The starting design is a nanobody that sits against a helical stretch and the adjoining loop of its target, a carrier domain-containing protein from Streptomyces.

Target sequence: MQHAHPASPHLTGVVKKILAAASEPPVDPGGLTDDEPLNGERLHINSLTLIGLLVQVEEETGVVLSDELFVGRSFATVADVTAIVEQSSEAAA

Starting nanobody: QVQLVESGGGLVQPGGSLRLSCAASGFTFSSYPMTWVRQAPGKGPEWIAVIRPDGRTFRTDSTKGRFTISRDNAKNTLYLQMTSLKPEDTALYYCAKIDFGGKPLDYRGPGTQVTVSS

Predicted complex (target, then binder):
């Protein structure tokens, strides 16, 4: 399985801020690692919350997510979210 | 007052097709992203697809491209075209207005039942 590589620091920062604020309870984005599970000990983000957050990421970063980027993907960690955002940013150029 | 009303569900044989509709009122439909979500008995809700105000979409991989979300902003209506239906697609299907602030499904309809059985 192909692992996502790190997104740019700016995009990663925006994604981590959004994820941290949406968690119940909210957490400090500075403590989130790329390997942090979206629904684990620190973050508590279910699949419905995630869909709203992906739309919010588009609004805040200007990146457009497309169908083909979701093929064969699941979202388990912070890196999974930042990777699709970074790939969308690179494809849009 | 936001109102969303789904329709088009029913009993269908495996391999069949259905088109679900979601009639929206009480908000400026064309300005908001919308989503379809399903929930089978005893399971958590599963998102299916999102459509943005400009009509671009993304969808969950789990349906393997069999379901297509669309919207008609002039009619304030959201659609889900389902093809190649399977028994595991049996669920309550509902539409939702996506709103930011950590509660993305505060504005949803009551749902329409889809049952896929031979």

All structures and binding changes here are computational predictions, not experimental observations. Residues are numbered sequentially along each chain, without an antibody numbering scheme.

The binder's Val37, Pro45 and Leu105 gather around target Leu48, while its Trp47, Val50 and Phe58 cover target Ile51, and its Pro33, Ile98 and Phe100 meet target Val55. Beside this hydrophobic patch, CDR2 forms salt bridges from Arg52 to target Glu58 and from Arg59 to target Asp67. Each step mutates the incumbent, the best design so far.

## Step 1: R59M, F100I, P104L

Binder Arg59 pairs with target Asp67, Phe100 lies against target Val55, Gln56 and Glu59, and Pro104 grazes the helix near target Leu48. With all three replaced, predicted binding is reduced. The variant has no reliable pose, though losing a salt bridge and an aromatic surface could both matter.

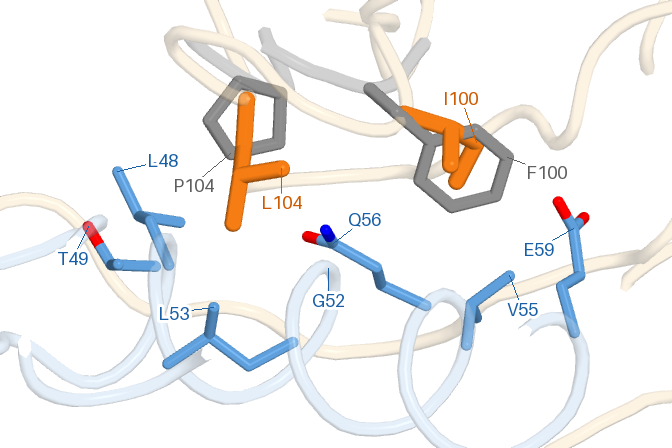
F100I and P104L near target Leu48, Val55, Gln56 and Glu59, with old side chains gray, new ones orange and target residues blue. Here and below, any dashes link polar atoms that lie close in one sampled model; some don't hold up in repeat predictions, and the text doesn't count them.

## Step 2: V50L, R56W, F58L

In CDR2, Val50 touches target Ile51, Arg56 rests on target Val64, and Phe58 contacts target Ile51, Leu54 and Phe70. This variant is expected to be a weaker binder. Its placement is uncertain, and no single mutation can be blamed.

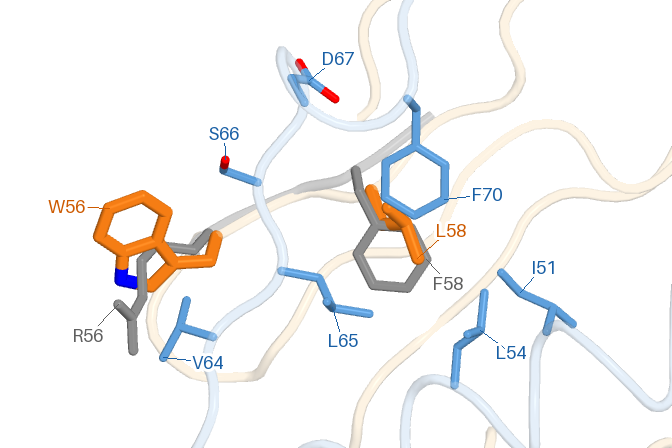
F58L and R56W overlaid on the incumbent's pose, near target Ile51, Leu54, Val64 and Phe70.

## Step 3: P33L, R52N, R56K

Binder Pro33 and Arg56 touch target Val55 and Val64 respectively, while binder Arg52 pairs with target Glu58 and hydrogen-bonds to the backbone of target Leu65. The mutant is predicted to bind worse. Asparagine lacks arginine's reach and charge, but without a dependable structure that is only one possible cause.

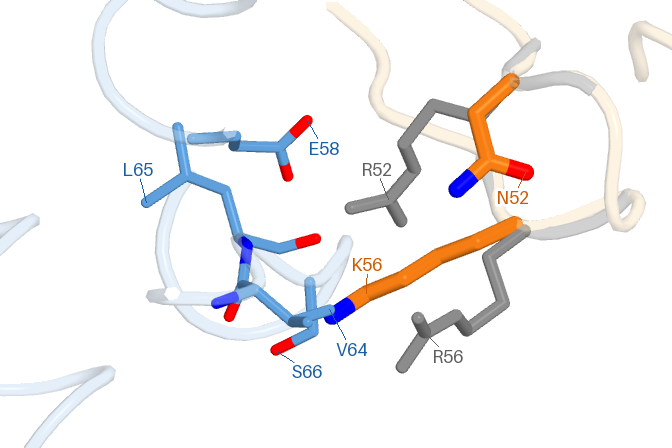
R56K and R52N overlaid on the incumbent's pose, near target Glu58, Val64 and Leu65.

## Step 4: D99T

Asp99, in CDR3, has no lasting contact with the target. Predicted binding is essentially unchanged, and the incumbent stays. Threonine finds no partner either, which probably explains the tolerance, although binder Pro45 gains a backbone hydrogen bond to target Ser47.

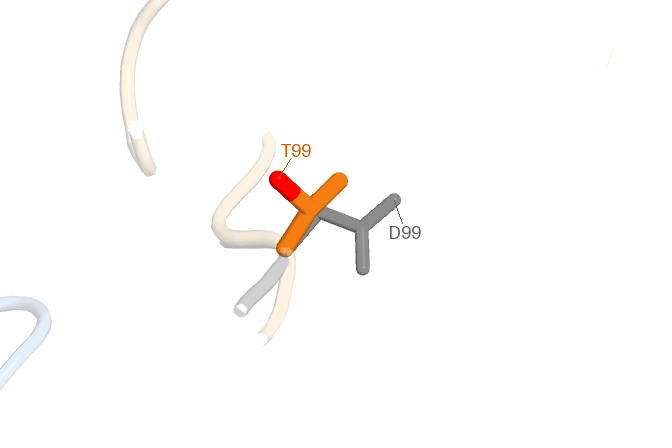
D99T, with no target residue close enough to draw.

## Step 5: R52K

This mutation replaces the binder arginine that reaches target Glu58 and the Leu65 backbone. The variant is predicted to bind about as well and is not adopted. Lysine keeps the salt bridge but drops the hydrogen bond, while binder Lys103 picks up a salt bridge to target Glu24. The lost bond seems either minor or compensated.

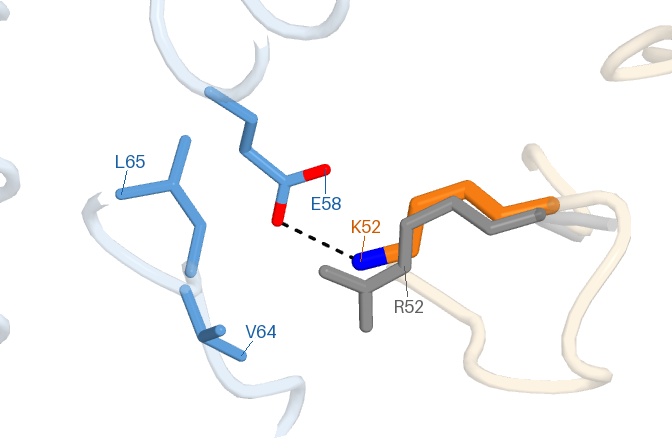
R52K beside target Glu58, Val64 and Leu65.

## Step 6: T57H, F58D, F100L

Binder Thr57 skims the target loop from Leu65 to Asp67. Binder Phe58 covers target Ile51, Leu54 and Phe70, and binder Phe100 meets the helix around target Val55. Predicted binding is reduced. No trustworthy pose emerges, but putting a charged aspartate against hydrophobic side chains is a plausible cost.

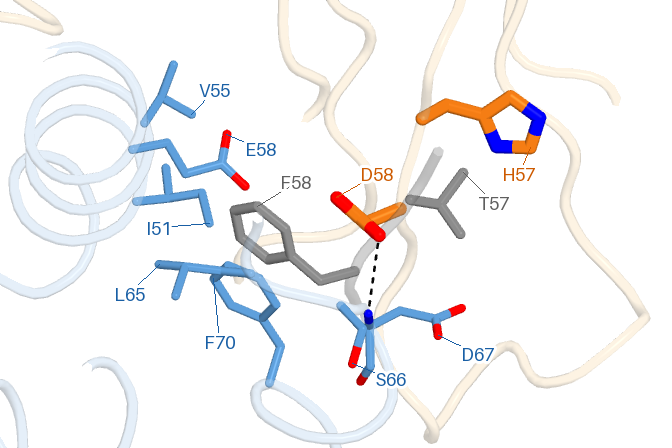
F58D and T57H near target Ile51, Leu65, Asp67 and Phe70.

## Step 7: R52F, T57I, F58L

These mutations replace the binder's Arg52, paired with target Glu58, its Thr57 at the edge of the target loop, and its Phe58 on the hydrophobic patch. Predicted binding hardly moves, so the starting design remains the incumbent.

The new Phe52 lies against target Val55 and Glu58, Leu58 meets target Leu65, Asp67 and Phe70, and Ile57 just brushes target Asp67. Fresh packing may offset the missing salt bridge.

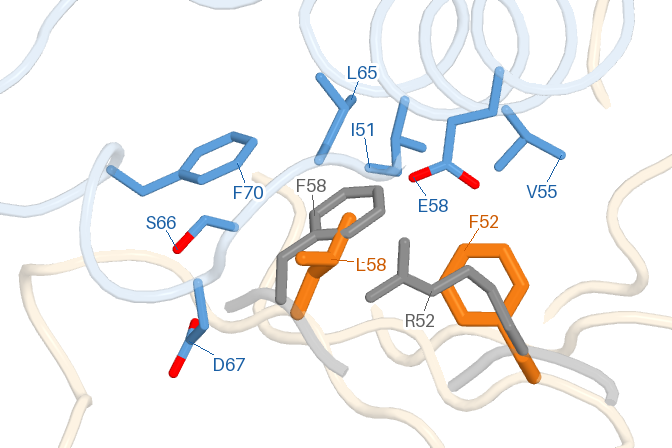
F58L and R52F among target Val55, Glu58, Leu65, Asp67 and Phe70.

## Step 8: R56W

Binder Arg56, which leans on target Val64, now changes alone. The result is expected to be a weaker binder. Tryptophan's contacts cannot be assigned with confidence, but this site may prefer a flexible, positive side chain to a rigid ring.

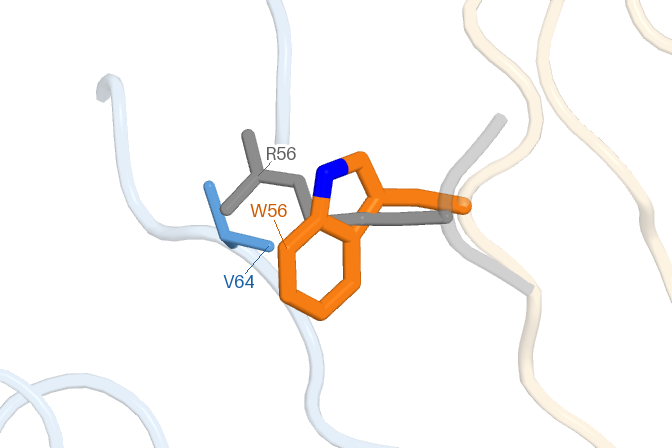
R56W next to target Val64.

## Step 9: R52D, I98K, P104T

Binder Arg52 pairs with target Glu58, Ile98 touches target Val55, and Pro104 sits lightly near target Leu48. Predicted binding is sharply reduced, and the pose is unresolved. Aspartate could repel target Glu58, and lysine could bring an unpaired charge onto a hydrophobic surface, but the effects cannot be separated.

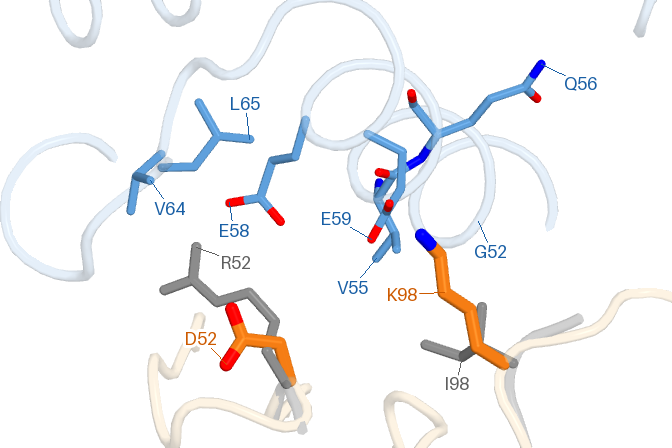
I98K and R52D overlaid on the incumbent's pose, near target Val55, Glu58 and Glu59.

## Step 10: F58W, D99T, G101S

Binder Phe58 contacts target Ile51, Leu54 and Phe70, whereas CDR3's Asp99 and Gly101 have no steady partners. This combination is predicted to bind far better and becomes the incumbent, carrying all three mutations forward.

Trp58 spans the target's helix and loop, touching Leu54, Val55, Glu58, Leu65, Asp67, Leu69 and Phe70 and hydrogen-bonding to the Ser66 backbone. Binder Arg59 loses its salt bridge and hydrogen bond to target Asp67, while binder Lys103 gains a salt bridge to target Glu24.

Tryptophan's larger ring and its NH donor are the likeliest explanation, since binder Thr99 and Ser101 make no steady contact and D99T alone was neutral. Still, this step does not isolate F58W.

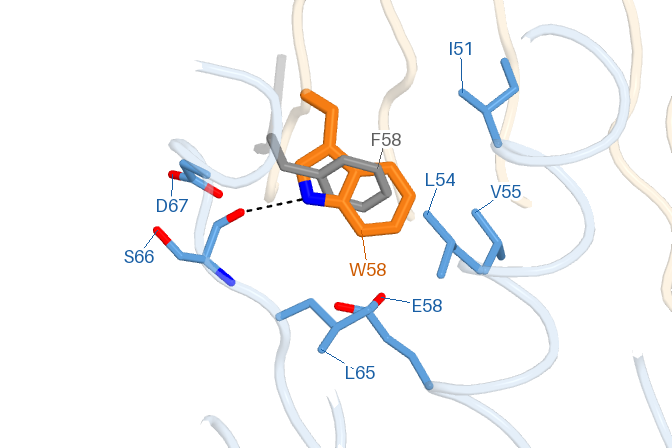
F58W among target Leu54, Val55, Glu58, Leu65, Ser66 and Asp67.

## Step 11: T57I, W58A, G102A

Binder Trp58 bridges the target's helix and loop, Thr57 grazes target Asp67, and Gly102 has no stable contact. The triple mutant is expected to be a much weaker binder. Its pose is uncertain, but alanine would presumably leave most of the ring's space empty.

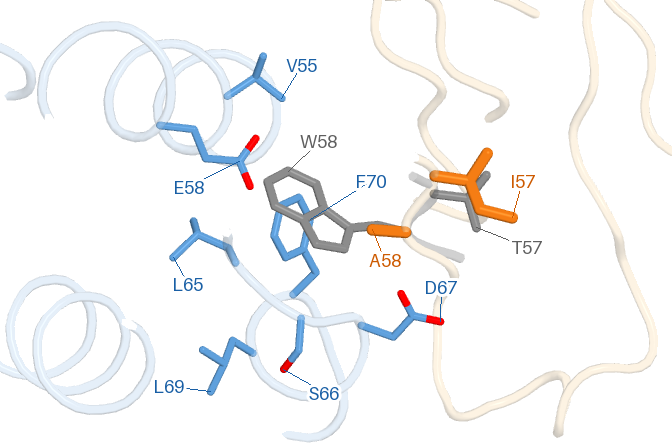
W58A and T57I near target Val55, Leu65, Asp67 and Phe70.

## Step 12: K103N

Lys103, in CDR3, lies against target Glu24 and forms a salt bridge with it. With asparagine there, predicted binding is improved, and K103N joins the incumbent. Asn103 only brushes target Leu48, so the contacts do not explain the gain. In general, exposed salt bridges can be worth little, because water already solvates both charges well.

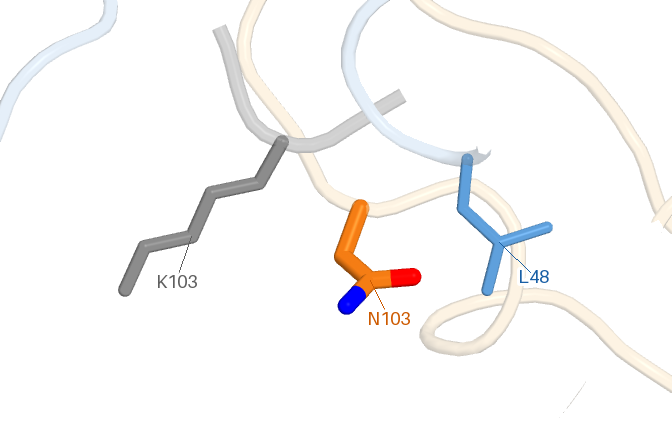
K103N near target Leu48, with the previous binder overlaid on the new pose.

## Step 13: W58I

The sole mutation replaces binder Trp58, with its broad packing and its hydrogen bond to target Ser66. The variant is predicted to bind far worse.

Isoleucine retains only the contact with target Phe70. Binder Thr35 also loses target Ile51, and binder Trp47 and Pro104 lose target Leu48. The binder's Arg52 and Arg59 regain their polar links to the target loop, but these apparently cannot substitute for the large ring.

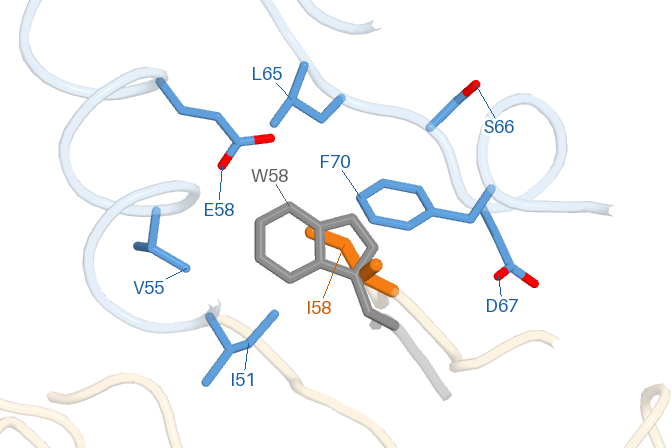
W58I among target Ile51, Val55, Leu65, Ser66 and Phe70.

## Step 14: R56N, T57N, W58Y

In the incumbent, Arg56 touches target Val64 and also forms a salt bridge with target Glu58. Its neighbor Thr57 skims target Asp67, and Trp58 spans helix and loop. Predicted binding is greatly reduced, with no dependable pose. Both the lost charge and the smaller ring may contribute.

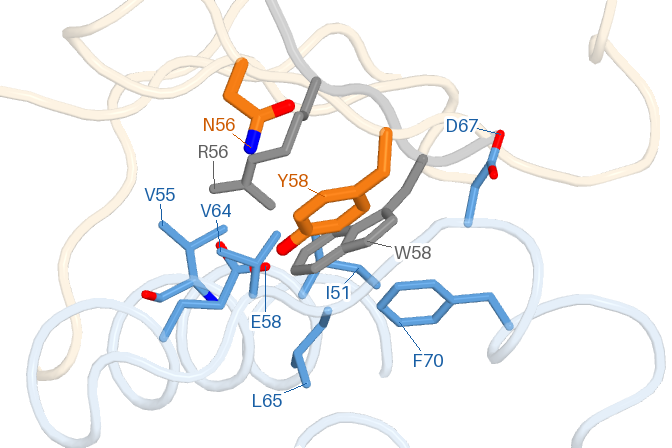
W58Y and R56N near target Glu58, Val64, Leu65 and Phe70.

## Step 15: R56Y

Here only binder Arg56, the partner of target Glu58 and Val64, is replaced. The mutant is expected to be a far weaker binder. Its contacts are uncertain, but tyrosine cannot form the salt bridge. Together with step 8, this suggests that aromatic rings are poor substitutes for this arginine.

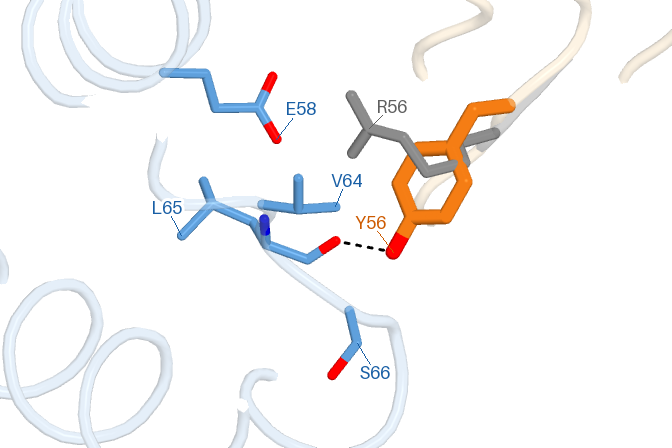
R56Y beside target Glu58, Val64, Leu65 and Ser66.

## Step 16: W58L, I98F, L105I

Alongside the binder's bridging Trp58, this step changes its Ile98, now against target Ile51, and its Leu105, against target Leu48. Predicted binding falls steeply.

Leu58 touches target Leu65, Ser66 and Phe70 but misses the helix and the hydrogen bond. Binder Phe98 meets target Gly52 and Val55, and Ile105 keeps target Leu48. Given step 13, losing tryptophan is the leading suspect: leucine may stand in for phenylalanine, as in step 7, without matching the larger ring.

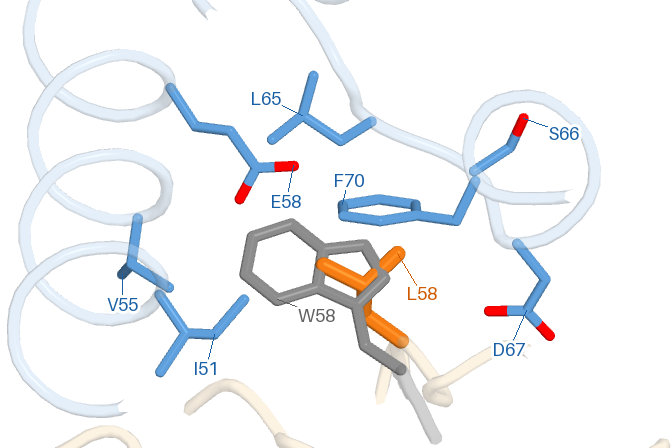
W58L among target Val55, Leu65, Ser66 and Phe70.

## Step 17: P33W

Pro33, in CDR1, rests against target Val55. With tryptophan in its place, the design is predicted to bind much worse.

Locally the change looks attractive, as Trp33 touches target Val55 and Glu58 and hydrogen-bonds to target Glu59. However, binder Thr35 and Val50 lose target Ile51, and binder Arg56 loses its salt bridge. The added bulk seems to disturb the surrounding fit.

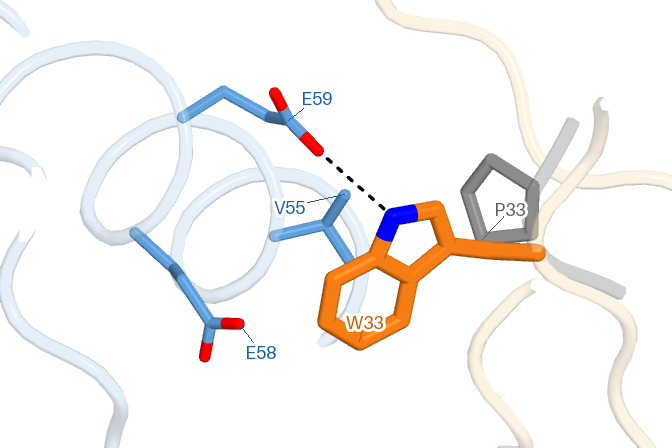
P33W beside target Val55, Glu58 and Glu59.

## Step 18: T57N, W58R, P104M

Binder Thr57 lightly touches target Asp67, Trp58 lies across helix and loop, and Pro104 now sits against target Leu48. Predicted binding is strongly reduced. The variant cannot be placed reliably, though a charged arginine is probably ill suited to tryptophan's largely hydrophobic site.

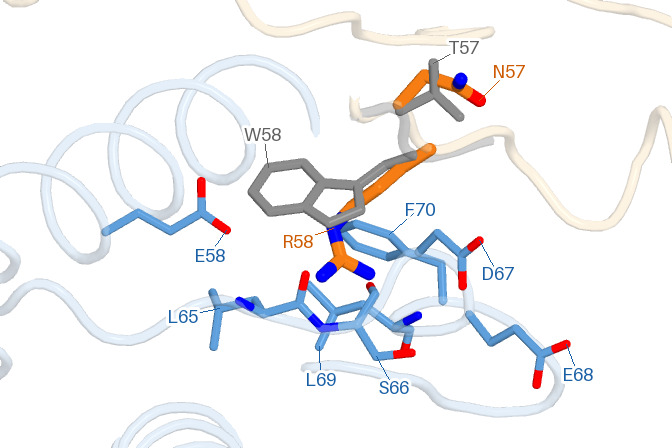
W58R and T57N overlaid on the incumbent's pose, near target Glu58, Leu65, Asp67 and Phe70.

## Step 19: P33Y, T35Y, R59V

Binder Pro33 contacts target Val55, Thr35 contacts target Ile51, and Arg59 only grazes target Asp67 and Phe70. This variant is expected to be a much weaker binder.

Both tyrosines keep their predecessors' partners, Tyr33 adds a hydrogen bond to target Glu58, and Val59 skims target Asp67. Yet binder Val50 loses target Ile51, Arg56 loses its salt bridge, and Asp61 loses its hydrogen bond to the backbone of target Gly72. As in step 17, crowding from CDR1 is a plausible cause.

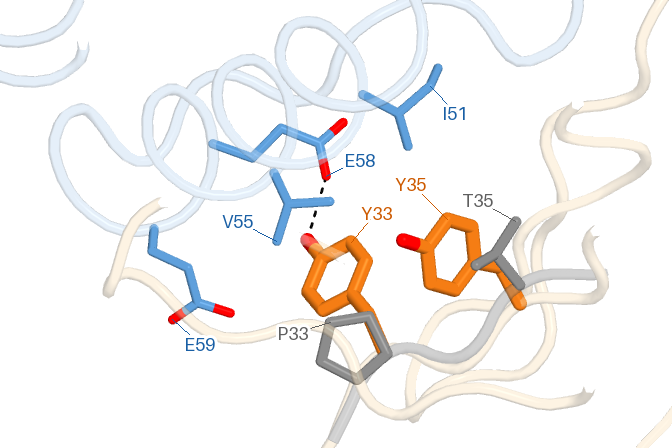
P33Y and T35Y near target Ile51, Val55, Glu58 and Glu59.

## What this target wants

The best design is the incumbent from step 12, carrying F58W, D99T, G101S and K103N. It is predicted to bind far better than the start, with moderate confidence in the modelled interface.

Final sequence: QVQLVESGGGLVQPGGSLRLSCAASGFTFSSYPMTWVRQAPGKGPEWIAVIRPDGRTWRTDSTKGRFTISRDNAKNTLYLQMTSLKPEDTALYYCAKITFSGNPLDYRGPGTQVTVSS

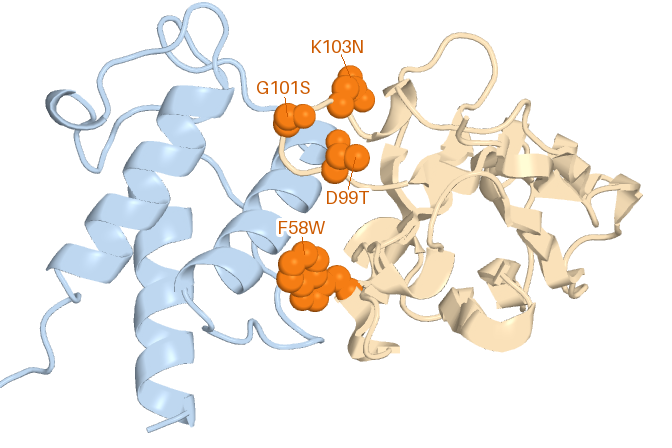
The final complex, with the target pale blue, the binder pale orange and the side chains that differ from the start as orange spheres.

Above all, the predictions favor tryptophan at binder position 58, where it can span the target's helix and loop and hydrogen-bond to the Ser66 backbone. They also favor arginine at binder position 56, beside target Glu58 and Val64, and a compact proline at position 33. Around these, the binder keeps a largely hydrophobic surface: Val37, Pro45, Pro104 and Leu105 on target Leu48; Thr35, Trp47, Val50 and Ile98 on target Ile51; and Phe100 on target Val55.

Other salt bridges appear more negotiable. In the starting design, position 52 accepts lysine, or phenylalanine alongside other mutations, and in the later incumbent asparagine is favored over a paired lysine at 103. The predictions argue against smaller side chains at binder position 58, aromatics at 56 and bulk at 33. More tentatively, because those mutations came in combinations, they also discourage charges on the hydrophobic patch and an acid facing target Glu58.